The starting design is a 121-residue nanobody seated against a helix, several strands and a loop of an FeS cluster biogenesis domain-containing protein from Eubacteriales.

Target: MKVTIDPSTVEILRTMMTEQGKDAIRIKHAGPGCGGISVAIIADEQRENDEVVEDQGIKIVADKSISFFFKNAVISHTNGIYGPILKLK

Starting nanobody: QVQLQESGGGLVQPGGSLRLSCAASGFTFSNAYMSWVRQAPGEGREWVSFISIKGGYIYYADSVKGRFTIARDNVKNTLYLLMDSLKSDDTAVYYCAKIDSLTPPPEDAYWGQGTQVTVSS

Co-folded model of the target and the binder:
């Protein structure tokens, strides 16, 4: 698993962890999605079956059953109709 | 069920000020991201402002930066939008929106009936 964070998105992720009292950012499968692999990016605690990487002081986790999808992924955000939307590119 | 009730709209002259309120019920307000969104006649909805669950980060659309202030009171379950230096382009129905996830597609975006703001001489 190779995951980095776009510098402009770091503060969003750090605030998510701090406000929710969590120690990591989880990439999880979100079920059937539009146009390909659908993921959710949430604050969460590390679990025993996670693969772990760190970027810019933020621990990023994904269950080992899906971590192989993230070989050169970047967590970023864009502005949607309701505010910032996290995405994995 | 999620309920959002906006209030505080009205008719105001250019340069005037308004404070919008959004009373929230039917969910844990302090666990939700909140936004203000507006819709002018004949246009699509335009995002106005966003606030994180404890206010740790706040964003504004460029069109309102420096004039509008978003705030939340997690004890009273109320979201606010303080609008200063209002212009005719700010005329719209204003909605507060509850957002459960910052990952597309948003699964639980909910909004109220809105409150009308009219900026006119």
């Amino acid at each position: 698993m190779k995951v980095t964070i776009d510098p402009s998105t770091v503060e969003i992720l750090r605030t998510m962890m701090t406000e929710q009292g969590k120690d990591a950012i989880r990439i999880k499968h979100a079920g059937p999605g539009c146009g390909g692999i659908s993921v959710a990016i949430i604050a969460d605690e590390q679990r025993e079956n996670d693969e772990v990487v760190e970027d810019q002081g933020i621990k990023i986790v994904a269950d080992k059953s899906i971590s192989f999808f993230f070989k050169n992924a970047v967590i970023s955000h864009t502005n949607g109709i309701y505010g910032p939307i996290l995405k994995l590119k | 069920q999620v309920q959002l009730q906006e209030s505080g709209g009205g008719l105001v002259q250019p340069g005037g000020s308004l404070r919008l309120s959004c009373a929230a019920s039917g969910f844990t307000f302090s666990n939700a991201y909140m936004s203000w969104v507006r819709q002018a006649p004949g246009e699509g909805r335009e995002w106005v402002s966003f606030i994180s669950i404890k206010g740790g980060y706040i964003y504004y659309a460029d069109s309102v930066k420096g004039r509008f202030t978003i705030a939340r009171d997690n004890v009273k379950n109320t979201l606010y939008l303080l609008m200063d230096s209002l212009k005719s382009d700010d005329t719209a129905v204003y909605y507060c929106a509850k957002i459960d996830s910052l990952t597309p597609p948003p699964e639980d975006a909910y909004w109220g009936q809105g409150t009308q703001v009219t900026v006119s001489s």

All structures and binding verdicts here are predictions, untested by experiment. Numbering runs sequentially along each chain and follows no antibody scheme.

CDR2 lies against the helix, where binder residues 52, 53, 54 and 56 hydrogen-bond to target Glu19. Nearby, Tyr33 of CDR1 bonds to target Gln20. The target loop sets its Tyr82 among the binder's Val37, Trp47, Ala97, Ile99, Ala109 and Trp111, while CDR3 pairs backbone to backbone with the target strand at Leu86.

## K54T

The first variant is K54T, and the predicted verdict is destabilizing for binding. In CDR2, Lys54 rests against target Glu19, bonding to it through its own backbone and also reaching the glutamate's backbone with its side chain. Threonine keeps the first bond and trades the second for a side-chain bond to Glu19. I infer that a hydroxyl is a poor replacement for a long, positive side chain beside this acid.

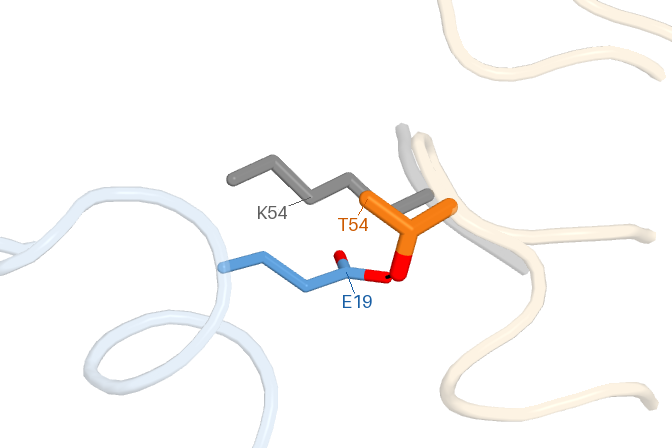
K54T beside target Glu19, with the old side chain gray, the new one orange and the target blue. Dashes in these pictures mark polar contacts in a single prediction; the discussion ignores those that don't recur across predictions.

## K54R/G56Y

The binder carrying K54R/G56Y is predicted to roughly match the baseline in binding. Arg54 reproduces the lysine's contacts, and Tyr56 keeps the backbone bond to target Glu19 while leaning on target Thr18 and Glu19. The added surface brings no net gain, though the two substitutions could be offsetting each other. Neither is kept.

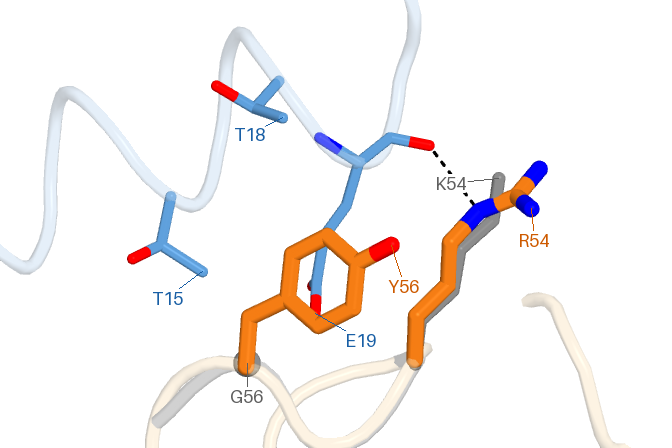
K54R/G56Y with target Thr15, Thr18 and Glu19.

## S52R

Under S52R, predicted binding is far worse. Binder Ser52 belongs to the hydrogen-bond network around target Glu19, and with arginine there the complex cannot be placed reliably. Despite its complementary charge, arginine is probably too large for this site.

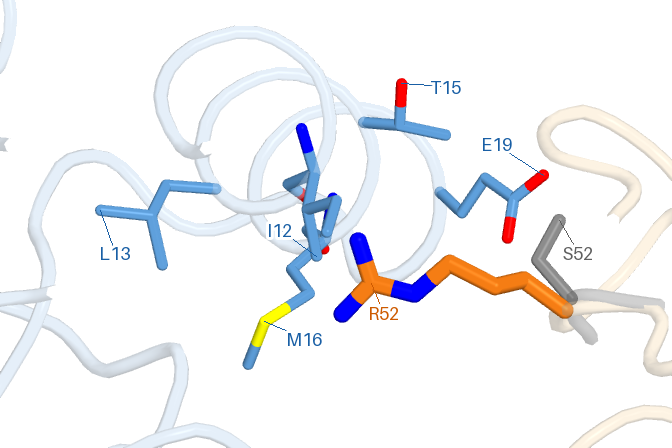
S52R laid onto the baseline pose, with target Ile12, Leu13, Thr15, Met16 and Glu19.

## S35L/T103L

Modelled binding strength for S35L/T103L is far lower than for the baseline. Ser35 in CDR1 normally bonds to the backbone of target Tyr82, while Thr103 in CDR3 touches target Ala40 and bonds to the backbone of Ile41. Leucine side chains can make neither bond, but the variant yields no trustworthy structure, and I cannot divide the blame.

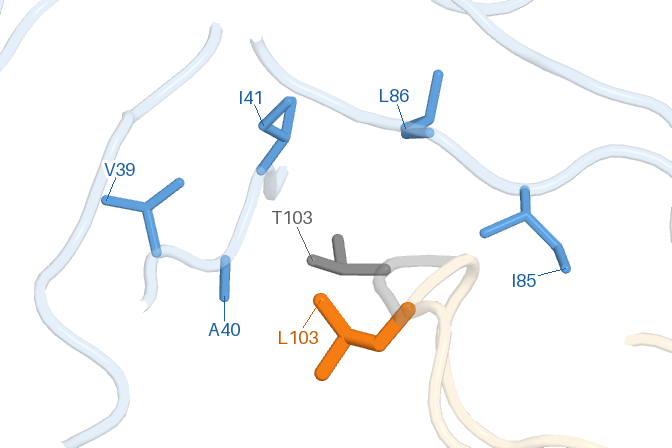
T103L with target Val39, Ala40, Ile41, Ile85 and Leu86.

## I53W

Next comes I53W, whose computed binding is stronger than that of the baseline. This CDR2 position keeps its backbone bond to target Glu19, and its side-chain packing moves from Glu19 to Gln20. The broad indole plausibly covers this part of the helix better, outweighing a lost contact between binder Ala97 and target Tyr82. I53W is carried forward.

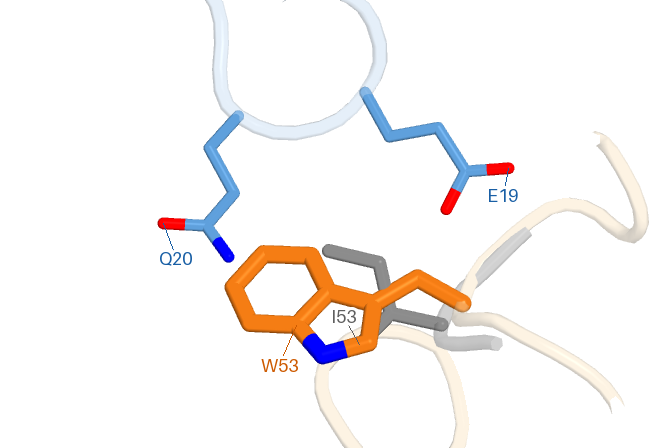
I53W with target Glu19 and Gln20.

## P104D/P106E

With P104D/P106E in place, expected binding is about the same as for the baseline. In CDR3, Asp104 gives up the proline's contact with target Ile85, which binder Pro105 picks up. Position 106, previously without a stable partner, now meets target Ile81 and Tyr82, and binder Arg45 also reaches Ile81. The contacts seem merely redistributed, and the pair is left behind.

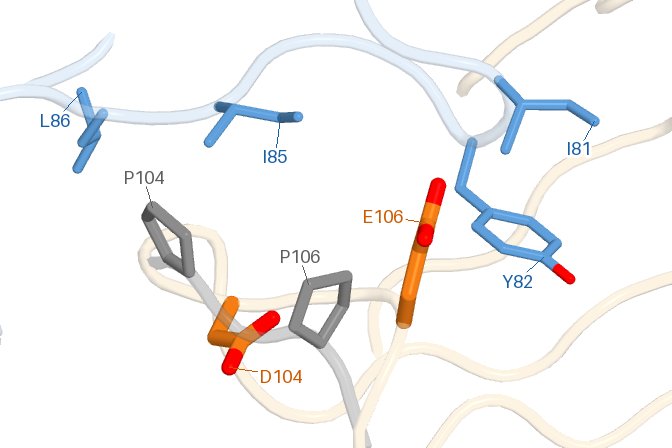
P104D/P106E with target Ile81, Tyr82, Ile85 and Leu86.

## Y33M/F50L

For Y33M/F50L, the predicted verdict is strongly destabilizing for binding. Binder Met33 loses the tyrosine's hydrogen bond to target Gln20 and finds no lasting replacement. In CDR2, Phe50 lies on target Pro84, whereas leucine only grazes Pro84 and Tyr82. New contacts from binder Trp47 and Trp53 do not compensate, and either loss could dominate.

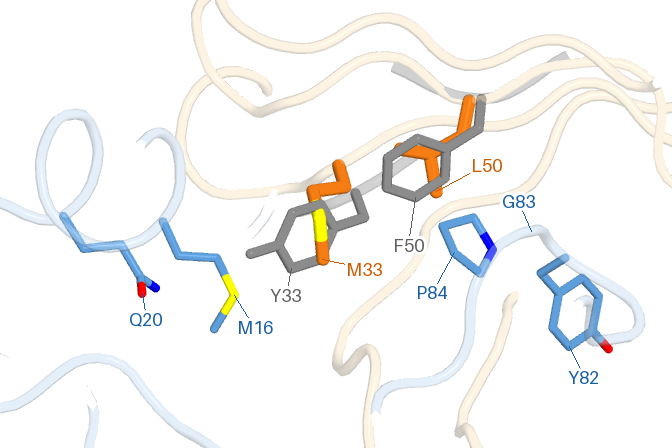
Y33M/F50L with target Met16, Gln20, Tyr82, Gly83 and Pro84.

## L102M

Carrying L102M, the binder is modelled to bind about as well as the baseline. This CDR3 residue retains its backbone pairing and packing with target Leu86, and methionine extends to target Ile12, Met16 and Pro84. Its flexibility, or the loss of binder Trp47's contact with target Ile81, may cancel the benefit. Leucine stays.

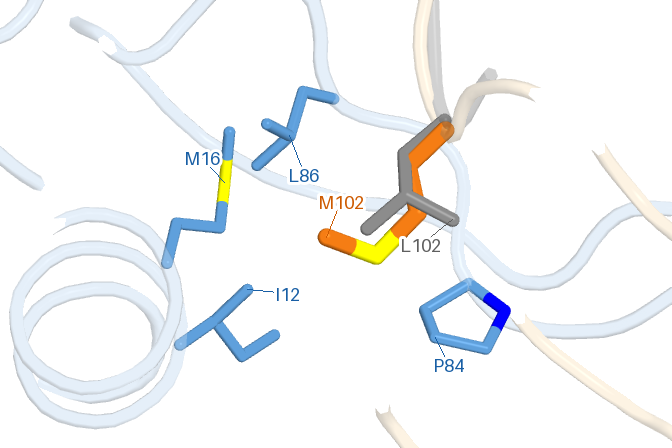
L102M with target Ile12, Met16, Pro84 and Leu86.

## G56D

Under G56D, computed binding is worse. The backbone bond to target Glu19 survives, but binder Asp56 now presses a carboxylate against that glutamate. Repulsion between the like charges is a likely cost.

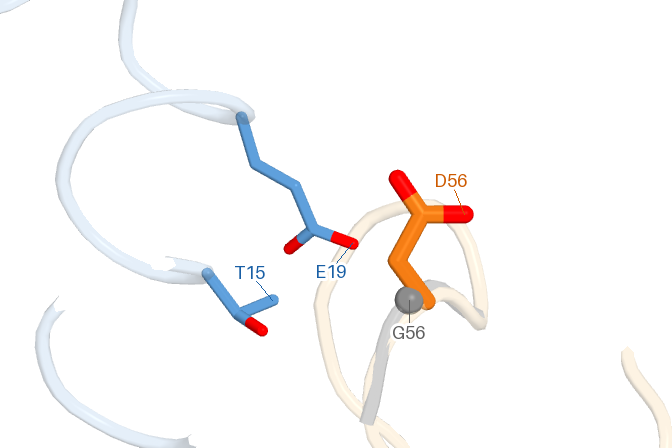
G56D with target Thr15 and Glu19.

## K54S

Predicted binding strength for K54S is lower than for the baseline. Like threonine, serine keeps the backbone bond and packing with target Glu19 and adds a hydroxyl bond. In this baseline, binder Lys54 no longer bonds to the glutamate's backbone, yet it is still preferred. That points to its charge or length as the useful feature.

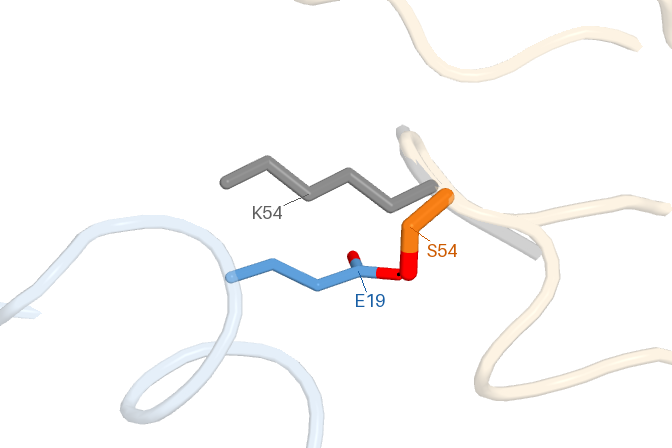
K54S with target Glu19.

## F50R

Turning to F50R, modelled binding is weaker than that of the baseline. Binder Arg50 still covers target Pro84, adds a bond to its backbone and touches target Gly83, while binder Trp47 lets go of target Ile81. The contacts alone do not explain the decline. I suspect that burying a charge here costs more than the new bond repays.

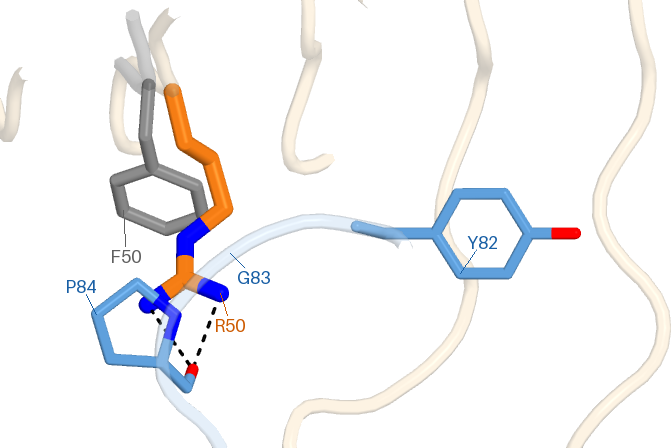
F50R with target Tyr82, Gly83 and Pro84.

## Y57F/Y59F

With Y57F/Y59F in place, predicted binding is stronger than for the baseline. In CDR2, Phe57 stays on target Ile12 and Thr15 and exchanges Glu11 for Met16. Binder position 59 goes from brushing target Asn79 to settling on Ile12 and Pro84. Removing the hydroxyls apparently suits this largely nonpolar patch, although neither substitution can be credited alone. Both join I53W in the baseline.

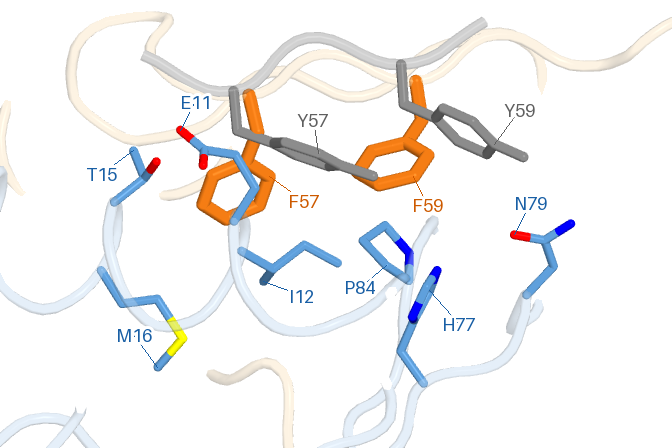
Y57F/Y59F with target Glu11, Ile12, Thr15, Met16, His77, Asn79 and Pro84.

## W53N

For W53N, the computed verdict is destabilizing for binding. In the current baseline, binder Trp53 spans target Glu19 and Gln20. Asparagine preserves the backbone bond and packing with Glu19 but loses Gln20, supporting the idea that the large ring's reach matters.

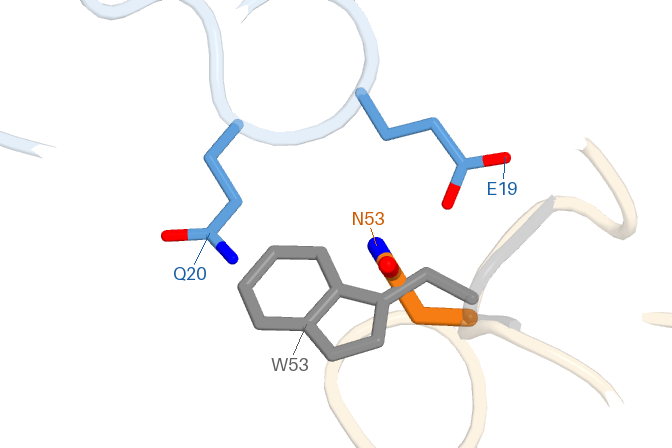
W53N with target Glu19 and Gln20.

## G56A

The binder carrying G56A is expected to underperform the baseline in binding. Alanine keeps the backbone bond to target Glu19 and adds no contact, while binder Phe57 slips off target Met16. Charge therefore cannot be the whole story at position 56. The turn may prefer glycine, with the earlier tyrosine compensated by its extra packing or by the accompanying K54R.

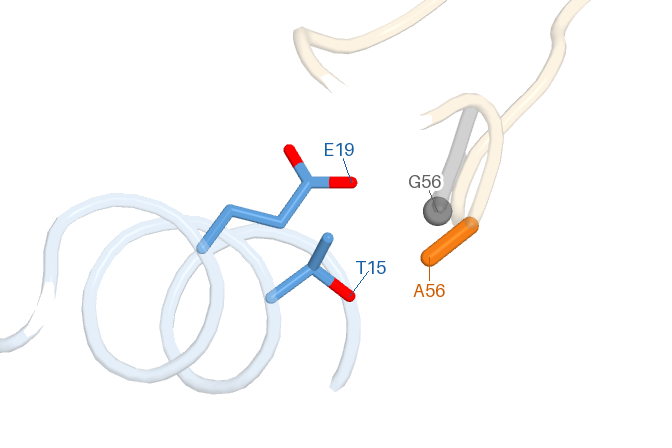
G56A with target Thr15 and Glu19.

## F50T/L102W

Under F50T/L102W, modelled binding is far worse. In the baseline, binder Phe50 covers target Gly83 and Pro84, and binder Leu102 pairs with target Leu86. The variant has no dependable docking arrangement. Threonine may leave a gap and tryptophan may crowd the strand, but their effects cannot be separated.

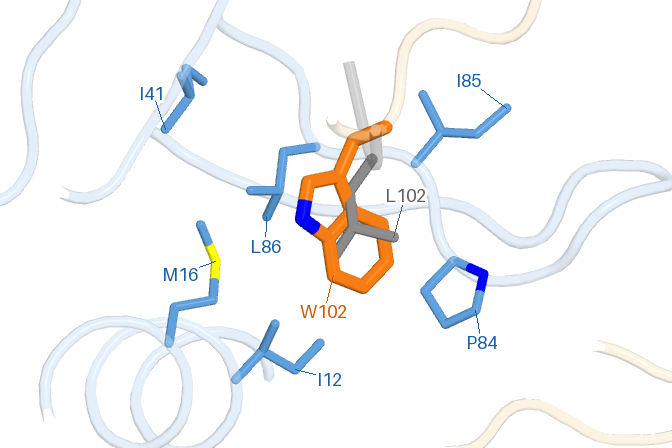
L102W with target Ile12, Met16, Ile41, Pro84, Ile85 and Leu86.

## P104D

Predicted binding strength for P104D alone is higher than for the baseline. This time Asp104 holds the proline's contact with target Ile85 and also reaches Lys87, where opposite charges plausibly help. Binder Trp47, Phe59 and Pro106 gain contacts with target Asn79, His77 and Tyr82 respectively, although binder Thr103 loses its bond to target Ile41. The earlier neutral result may reflect P106E or the different baseline. P104D is carried forward.

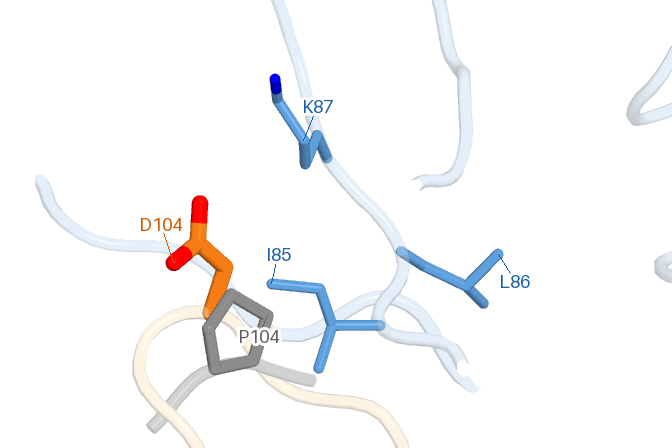
P104D with target Ile85, Leu86 and Lys87.

## Y33E

In the case of Y33E, computed binding is far weaker than that of the baseline. Binder Tyr33 supplies a hydrogen bond to target Gln20, and with glutamate no convincing complex emerges. The loss of the ring and its hydroxyl may be responsible, which would also fit Y33M/F50L.

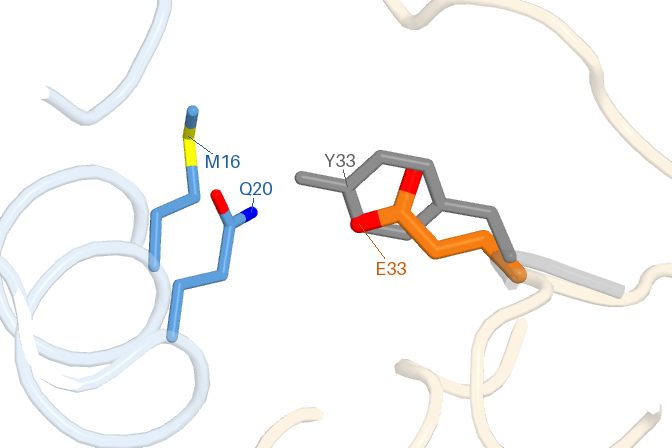
Y33E with target Met16 and Gln20.

## K54D

With K54D in place, predicted binding is far weaker than for the baseline. Binder Asp54 keeps the backbone bond and packing with target Glu19 but puts a negative charge beside it. Removing the positive charge hurts and reversing it hurts more, so an electrostatic reading fits the whole series.

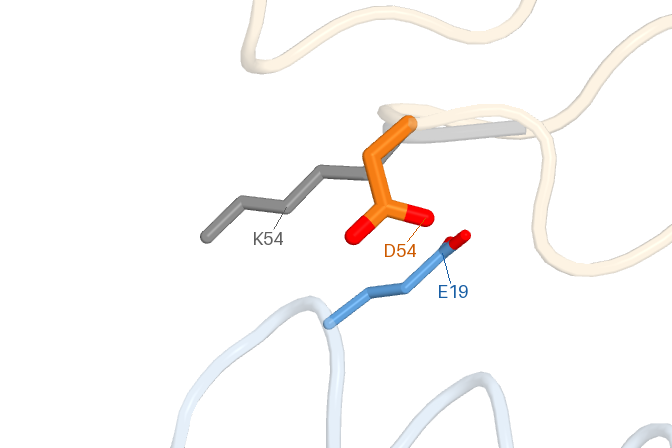
K54D with target Glu19.

## The resulting design

The best design carries I53W/Y57F/Y59F/P104D. It is predicted to bind far better than the start, and its interface is modelled with confidence.

Final nanobody: QVQLQESGGGLVQPGGSLRLSCAASGFTFSNAYMSWVRQAPGEGREWVSFISWKGGFIFYADSVKGRFTIARDNVKNTLYLLMDSLKSDDTAVYYCAKIDSLTDPPEDAYWGQGTQVTVSS

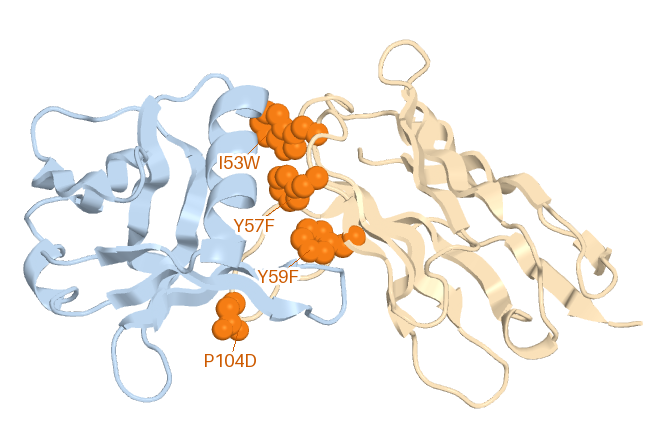
The whole final complex, with the target pale blue, the binder pale orange and the side chains that differ from the start as orange spheres.

At the helix, the predictions favor a CDR2 that surrounds target Glu19 with hydrogen bonds. On the binder, that means a small Ser52, a broad Trp53, a positive residue at 54 and preferably glycine at 56, with CDR1's Tyr33 holding target Gln20. The nonpolar surface around target Ile12, Met16 and Pro84 is best served by phenylalanines at binder positions 50, 57 and 59.

At the loop and strands, the favored design keeps target Tyr82 among binder Trp47, Ile99, Pro106, Ala109 and Trp111, with binder Ser35 bonded to its backbone. In CDR3, leucine or methionine at 102 pairs with target Leu86, Thr103 rests on target Ala40, and an aspartate at 104 suits target Lys87.

The predictions argue against acids at binder positions 33, 54 and 56, arginine at 50 or 52, and short polar residues at 53 or 54. Y33M/F50L, S35L/T103L and F50T/L102W are also strongly disfavored, though only tested as pairs. Extra contacts alone do not ensure better predicted binding, since size and charge also have to suit the local surface.